# Editing a helical minibinder against TsaE

TsaE is a bacterial protein that helps make the tRNA modification threonylcarbamoyladenosine. The target here came from Candidatus Marinimicrobia, and the binder was a 63-residue miniprotein.

Target sequence: MSISQPAIGEAEIVTLSAEETFNEGKNFASRLNGGEVIALVGELGAGKTVFTKGLCKGLDVKNPVISPTFTIANEYDADFKIYHFDAYRLSGSEDAAAIGIEDYMMGDGVCIIEWADKVKEIIPEDAMWIYFRHDEDRETGRILRIVSAGDS

Starting binder: MSREEYEEAVKEIYEIAKMELTEEALFYLKKYEGDKEIRRAILKMYLKLQKELNEIYFELINQ

A model of the two together, with the target as the first chain:
Amino acid sequence: MSISQPAIGEAEIVTLSAEETFNEGKNFASRLNGGEVIALVGELGAGKTVFTKGLCKGLDVKNPVISPTFTIANEYDADFKIYHFDAYRLSGSEDAAAIGIEDYMMGDGVCIIEWADKVKEIIPEDAMWIYFRHDEDRETGRILRIVSAGDS
Amino acid sequence: MSREEYEEAVKEIYEIAKMELTEEALFYLKKYEGDKEIRRAILKMYLKLQKELNEIYFELINQ
Repeated sequence: MSISQPAIGEAEIVTLSAEETFNEGKNFASRLNGGEVIALVGELGAGKTVFTKGLCKGLDVKNPVISPTFTIANEYDADFKIYHFDAYRLSGSEDAAAIGIEDYMMGDGVCIIEWADKVKEIIPEDAMWIYFRHDEDRETGRILRIVSAGDS
Repeated sequence: MSREEYEEAVKEIYEIAKMELTEEALFYLKKYEGDKEIRRAILKMYLKLQKELNEIYFELINQ
């Protein structure tokens, strides 16, 4: 299953290391042209930030990509703007809507939203959802489930 | 001061500044709960300030 076809529904990718998770993010970048919303869900340490760093590398981000720890949002420059939101500190979709996150999702930039399940109601229906979990059988392994709009 | 000691000090200052900027934004977002226009302005200001802080930090540790 190719992650380059977001309208096909669901794909599952197993990675064996942080490097592989980073590279999956880097490969995913080729699917982005600006205007996309990518919703990331998973526990702390499940690979969201590593994937995001890979994605930013694949997009050739010009400014430093920093851990989102203790931030609400970060803006990055590439061929288009990239907005990296961390919804962990928000109390829900009402907070996210009230502070105007939706305005950035409707623009020409790419929006990457960590902890997106906390603000699910403001996420557009055509968003790409990526669910991260640890692989029970492999200590450094991760399982990424990519869900495209309309089929799930 | 060694280069390593310099970089450690700058990183510590950066992490504190990052945390304080976020806490102030969250404080004002809560203070103006119910005023969508002001809360949107807070997020807009936060994005620009956080971006500048990241860029200055990067510049300092790569000099």

The target's site combined a loop and strand running from N63 to D77, the nearby R89, and a largely helical stretch from D95 to Y104. Nonpolar side chains such as I66, I72 and I99 lay among acidic ones, and the binder met them with two helices. Throughout, residues numbered 63 or higher are the target's, and lower numbers are the binder's.

Binding was never measured; all structures and outcomes came from computational prediction. Each design was made from the current lead, initially the starting binder, and compared with it.

## L26K+N54Q

L26K+N54Q was expected to weaken binding greatly. In helix 1, L26 had rested against target I72 and R89; in helix 2, N54 had touched I66 and hydrogen-bonded to N74. The variant could not be placed reliably. Lysine may have been repelled by R89, or glutamine may have been too long for the hydrogen bond.

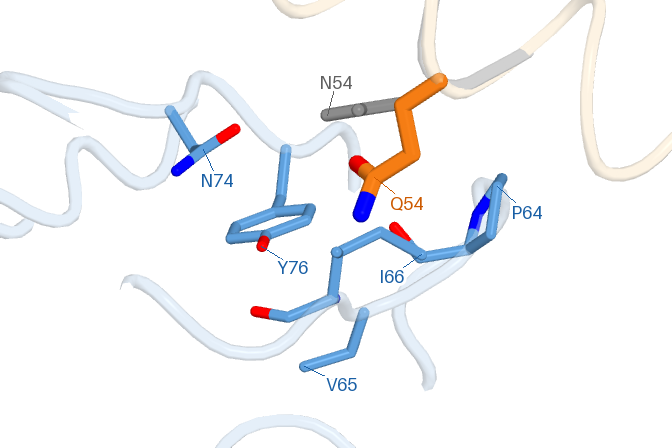
N54Q near target I66 and N74, with the variant laid onto the earlier pose (old side chain gray, new one orange, target residues blue). Here and below, any dashes link polar atoms that lie close in one sampled model; a bond that most other predictions lack is treated as absent in the text.

## R39K+L43I

Given R39K+L43I, the binder was predicted to bind about as well as before. Both edits lay in helix 2. Lysine kept the arginine's salt bridge to target D95 and its contact with I99, though not with A98. Isoleucine traded I99 and I101 for Y104. Preserving charge and nonpolar character apparently sufficed, but without a gain the lead stayed unchanged.

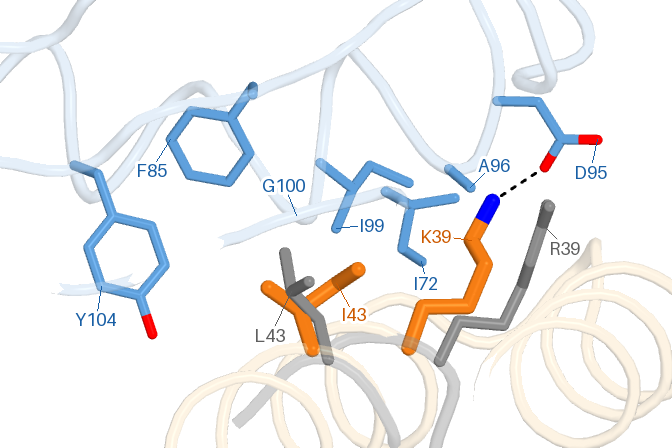
R39K+L43I with target D95, I99 and Y104.

## L26D+N54L

The next design carried L26D+N54L, and its predicted affinity fell sharply. Aspartate formed a salt bridge with target R89 but gave up I72, while leucine touched N74 without hydrogen-bonding to it. The binder shifted, and helix 1 lost contacts with T71 and I99. New salt bridges, including one from K36 to target E94, evidently could not compensate.

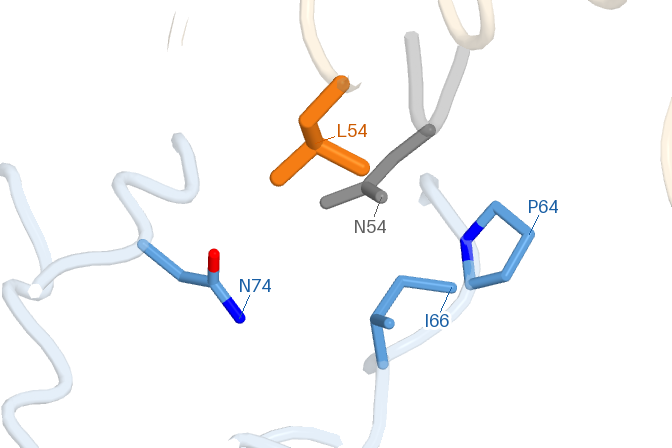
N54L with target P64, I66 and N74.

## R40H+L47R

Carrying R40H+L47R, the modelled complex appeared far less stable than the current lead, and no dependable pose emerged. In helix 2, R40 had paired with target D103, and L47 had lain against A73, N74 and Y104. Histidine is shorter than arginine and mostly neutral, so it probably lost the salt bridge, while R47 brought charge to a largely nonpolar patch.

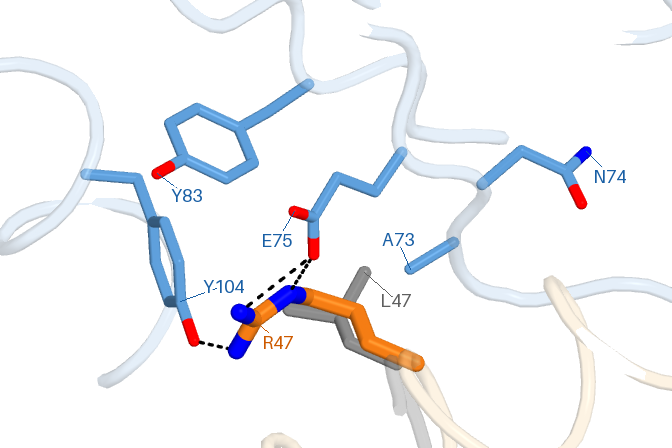
L47R with target A73, N74 and Y104.

## K36M+Y46M

K36M+Y46M was predicted to weaken binding. Y46, in helix 2, had covered target T71, I72 and A73 and hydrogen-bonded to the I72 backbone. Methionine, lacking both ring and hydroxyl, kept only nonpolar contact with I72, a plausible source of the loss. Position 36 also loosened its contact with A98.

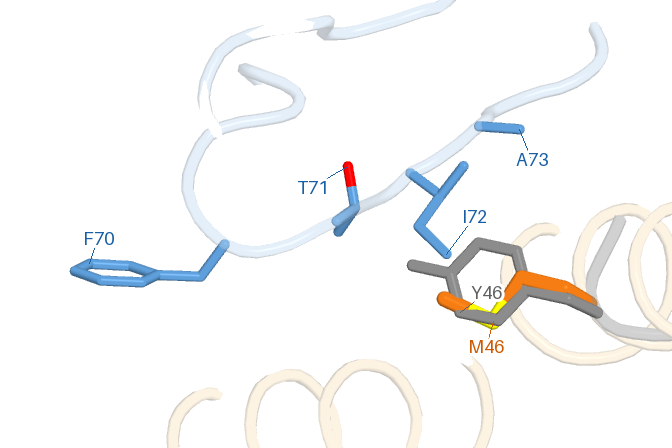
Y46M with target T71, I72 and A73.

## Q50H+N54G

With Q50H+N54G, the binder was expected to bind much more weakly. Its position on the target became uncertain. Q50, in helix 2, had only grazed target T71, A73 and N74, and a rigid ring may have fitted poorly there. Glycine removed the side chain that had engaged I66 and N74, and it also tends to destabilize helices.

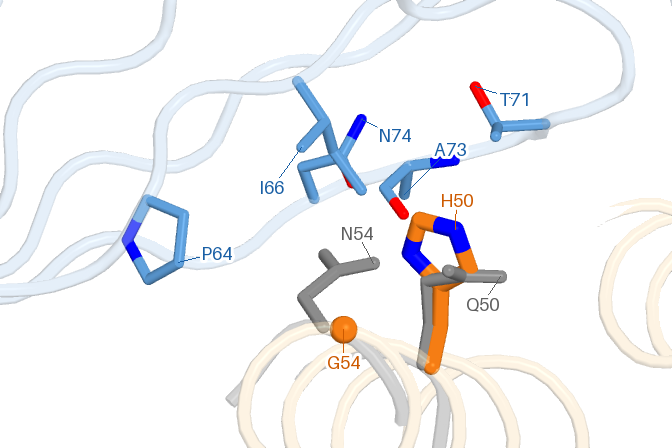
Q50H+N54G with target I66, T71, A73 and N74.

## E23R+L47A

For E23R+L47A, computed affinity dropped steeply, and no pose could be trusted. E23, in helix 1, had formed a salt bridge with target R89, so arginine would replace attraction with repulsion. Alanine was probably too small to fill the leucine's place beside A73 and Y104. Either edit could have been responsible.

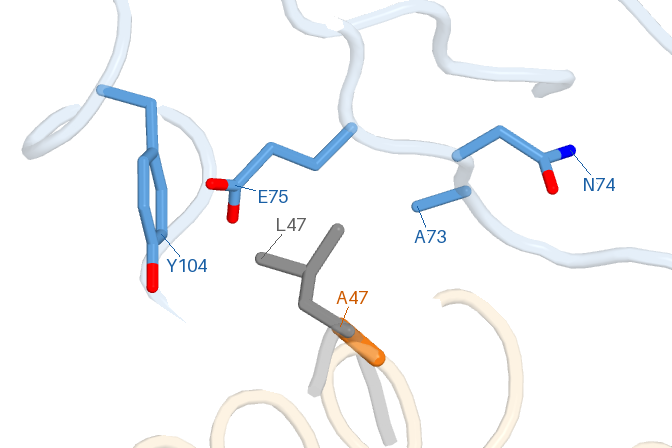
L47A near target A73, N74 and Y104, with the variant laid onto the earlier pose.

## K36V+R40L

The complex carrying K36V+R40L appeared less stable in the model than the current lead. Valine left target A98 and merely brushed D103. Leucine touched D103 but could not reproduce the arginine's salt bridge, and binder R39 lost its own bridge to D95. Added nonpolar contacts with Y83 and Y104 seemingly did not repay these losses.

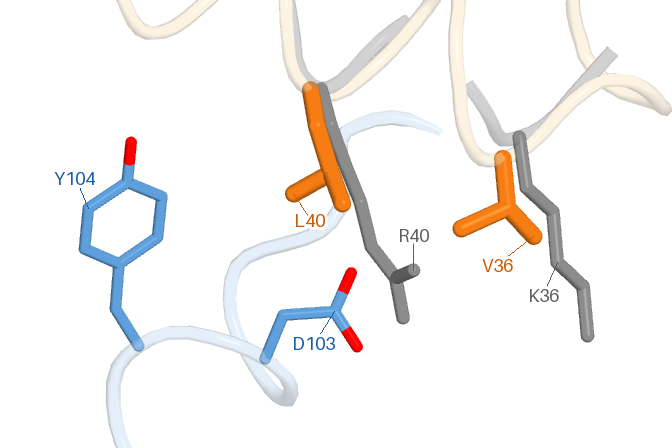
K36V+R40L with target D103 and Y104, with the old binder laid onto the new pose.

## L29I+L47Q

L29I+L47Q was expected to weaken binding severely. L29, in helix 1, had leaned on target I99, and isoleucine kept its size while changing its branching. Glutamine put a polar amide where L47 had met A73 and Y104, perhaps the larger disturbance, but without a reliable pose this remained an inference.

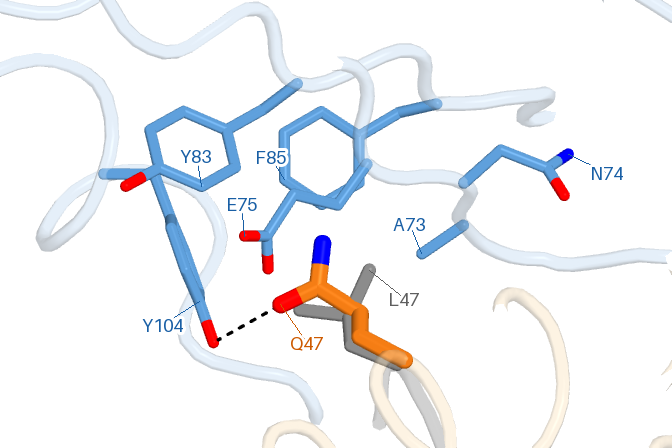
L47Q with target A73, N74 and Y104.

## L29F+K36S

Given L29F+K36S, the binder was predicted to bind better. The phenylalanine ring reached target I72 as well as I99, spanning two nonpolar parts of the site, and binder L43 gained contact with Y104. Serine made only glancing contact with A98. Fuller nonpolar coverage was a reasonable explanation, although neither edit was tested alone. This design became the current lead.

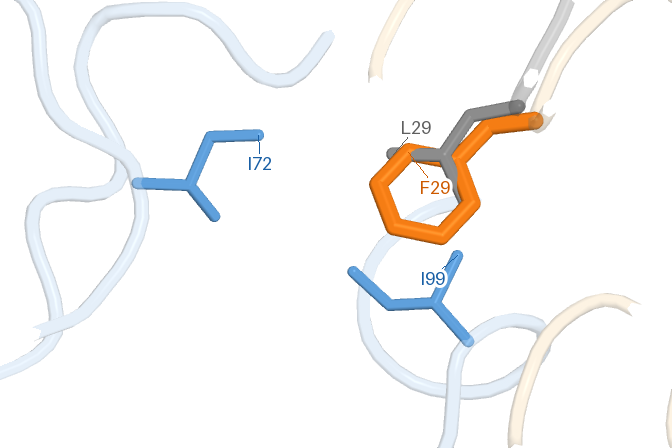
L29F with target I72 and I99.

## R39K+L47I

With R39K+L47I, predicted affinity improved. Lysine lay against target A98 and I99 without the arginine's salt bridge to D95. Isoleucine held A73 and Y104 but released N74 and Y83. Binder S36 gained a hydrogen bond to the A98 backbone, which may have helped, yet F29 lost I72 and E33 approached the like-charged D95. The contacts therefore explained the gain poorly. Both edits joined L29F+K36S in the current lead.

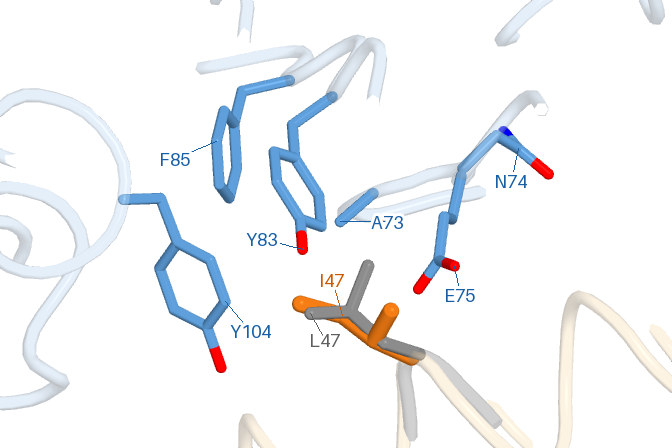
L47I with target A73, N74, Y83 and Y104.

## L43E+K51R

Carrying L43E+K51R, the predicted complex appeared much less stable than the current lead and had no well-defined pose. L43 had nestled among target I99, I101 and Y104, where burying a carboxylate should be costly. K51, further along helix 2, had formed salt bridges with E75 and D77. Arginine preserved that charge, making L43E the likelier cause.

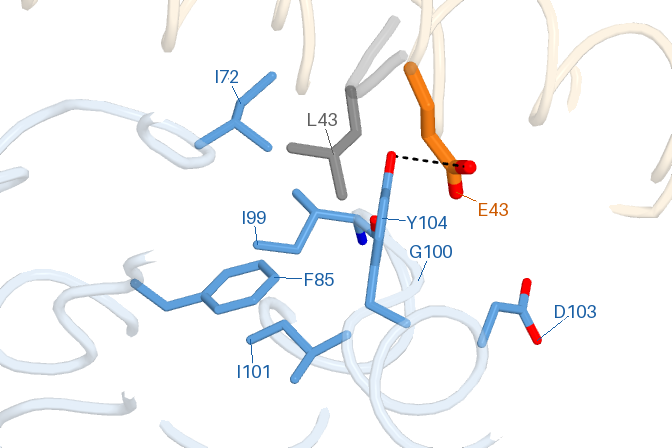
L43E with target I99, I101 and Y104.

## A25L+K39R

A25L+K39R was predicted to weaken binding. In helix 1, leucine made fuller contact with target I72 than alanine had, and the restored arginine recovered its salt bridge to D95. However, the S36 hydrogen bond disappeared, as did the contact between L43 and I101. Gains at the edited positions may have come at the expense of the surrounding fit.

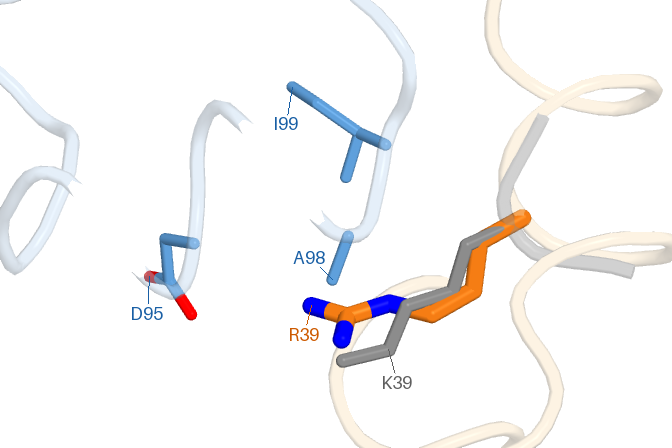
K39R with target D95, A98 and I99.

## E23R+L43A

If given E23R+L43A, the binder was expected to bind far worse. Arginine lost the salt bridge to target R89 and found no lasting partner. Alanine kept I99 but could not reach I101 or Y104, and the S36 hydrogen bond was lost too. The design thus gave up both a charge pair and central nonpolar bulk, and their effects could not be separated.

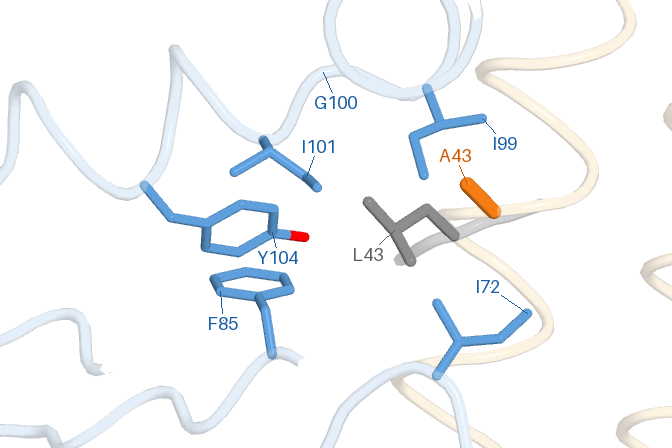
L43A with target I99, I101 and Y104.

## R40E+K51A

The following design carried R40E+K51A, and its computed affinity worsened greatly. Glutamate set a negative charge beside target D103, where arginine had made a salt bridge. Alanine surrendered the bridges to E75 and D77. New nonpolar contacts arose elsewhere, but the result suggested that these acidic residues needed positive partners.

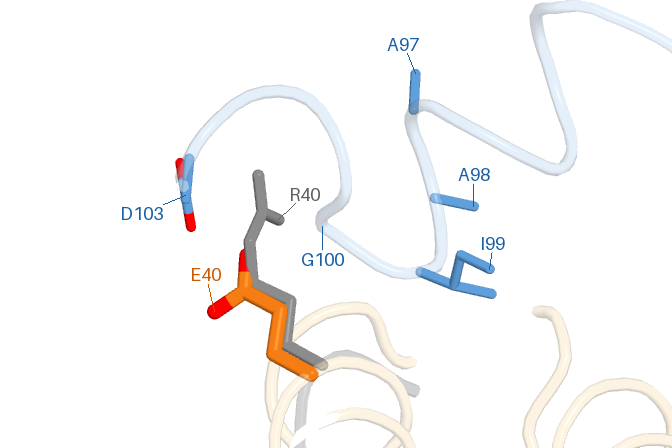
R40E with target I99, G100 and D103.

## S36I+I47L

With S36I+I47L, the modelled complex appeared far less stable than the current lead. Isoleucine at 36 lost the hydrogen bond to the target's A98 backbone and made no steady contact. Leucine at 47 regained N74 and Y83. Since leucine had served in earlier leads, suspicion fell on the bulky, nonpolar I36, though the reversal at 47 may have contributed.

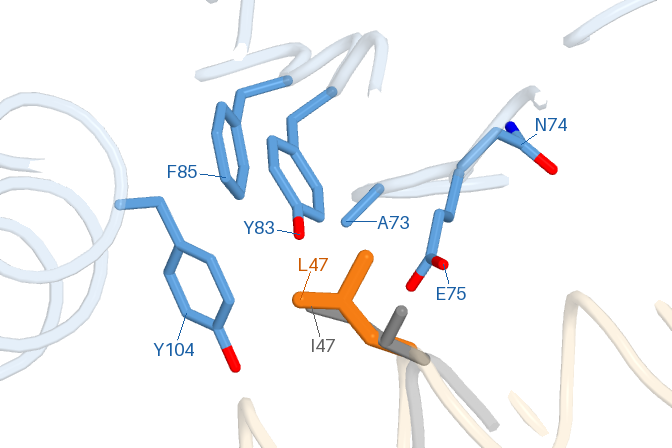
I47L with target A73, N74, Y83 and Y104.

## K39M+E55D

K39M+E55D was expected to leave binding about as it was. Methionine lay against target A98 and I99 as lysine had, suggesting that charge was dispensable there. Late in helix 2, aspartate exchanged an unfavorable approach to D77 for a hydrogen bond to N63. Losing the S36 hydrogen bond and the contact between L26 and R89 may have offset this. The lead was retained.

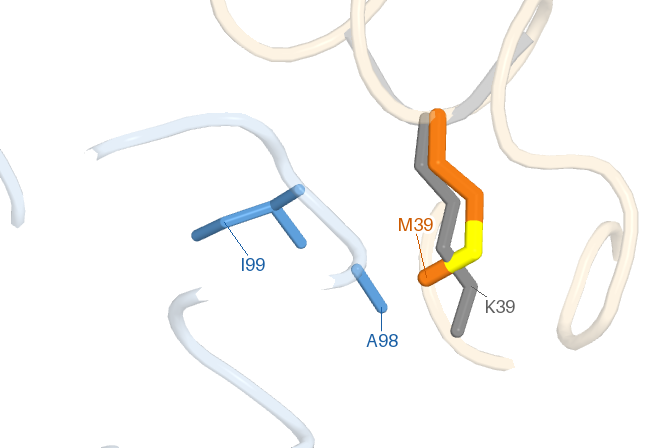
K39M with target A98 and I99.

## Q50T+K51E

Given Q50T+K51E, the binder was predicted to bind much worse. Threonine added a hydrogen bond to the backbone of target A73, but glutamate faced E75 and D77 with their own charge, and binder N54 lost contact with I66. Turning salt bridges into repulsion probably outweighed the new bond.

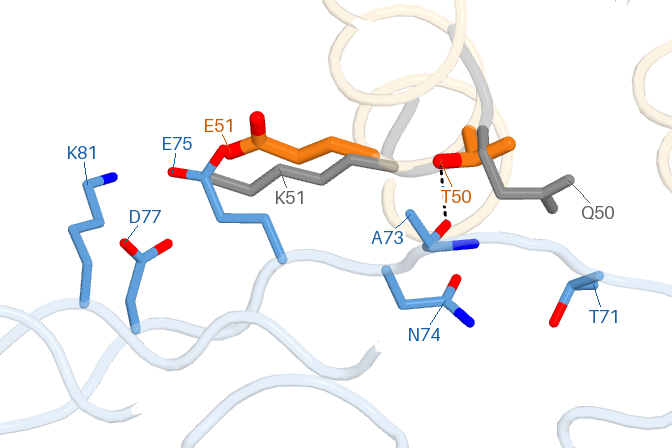
Q50T+K51E with target A73, E75 and D77.

## The resulting binder

The best design carried L29F+K36S+R39K+L47I. It was predicted to bind far better than the starting binder, and its interface was modelled with confidence.

Final binder: MSREEYEEAVKEIYEIAKMELTEEALFYFKKYEGDSEIKRAILKMYIKLQKELNEIYFELINQ

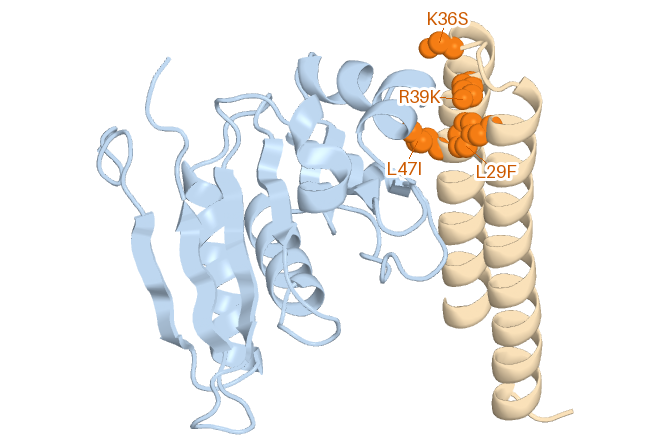
The whole final complex, with the target in pale blue, the binder in pale orange and the side chains that differ from the start as orange spheres.

## What the predictions favor against TsaE

Because edits came in pairs, preferences at single positions remained inferences. The predictions favored a nonpolar center: binder L26 against target I72, F29 against I99, leucine or isoleucine at 43 near Y104, and I47 against A73 and Y104. Designs with charged, polar or very small replacements at 43 or 47, or a charge at 26, fared much worse.

Around that center, they favored complementary charges, with binder E23 facing target R89, R40 facing D103, and K51 facing E75 and D77. Removing or reversing these charges always accompanied a predicted loss. Position 39 was more tolerant, accepting lysine or methionine against A98 and I99 without a salt bridge to D95.

They also favored keeping the hydrogen bonds from binder T22 and Y46 to the target backbone at F70 and I72, and from N54 to N74, although T22 was never varied. At 36, a small polar serine near the A98 backbone was preferred to methionine, valine or isoleucine. Extra contacts were generally not worth pursuing where they disturbed the nonpolar center or these polar pairings.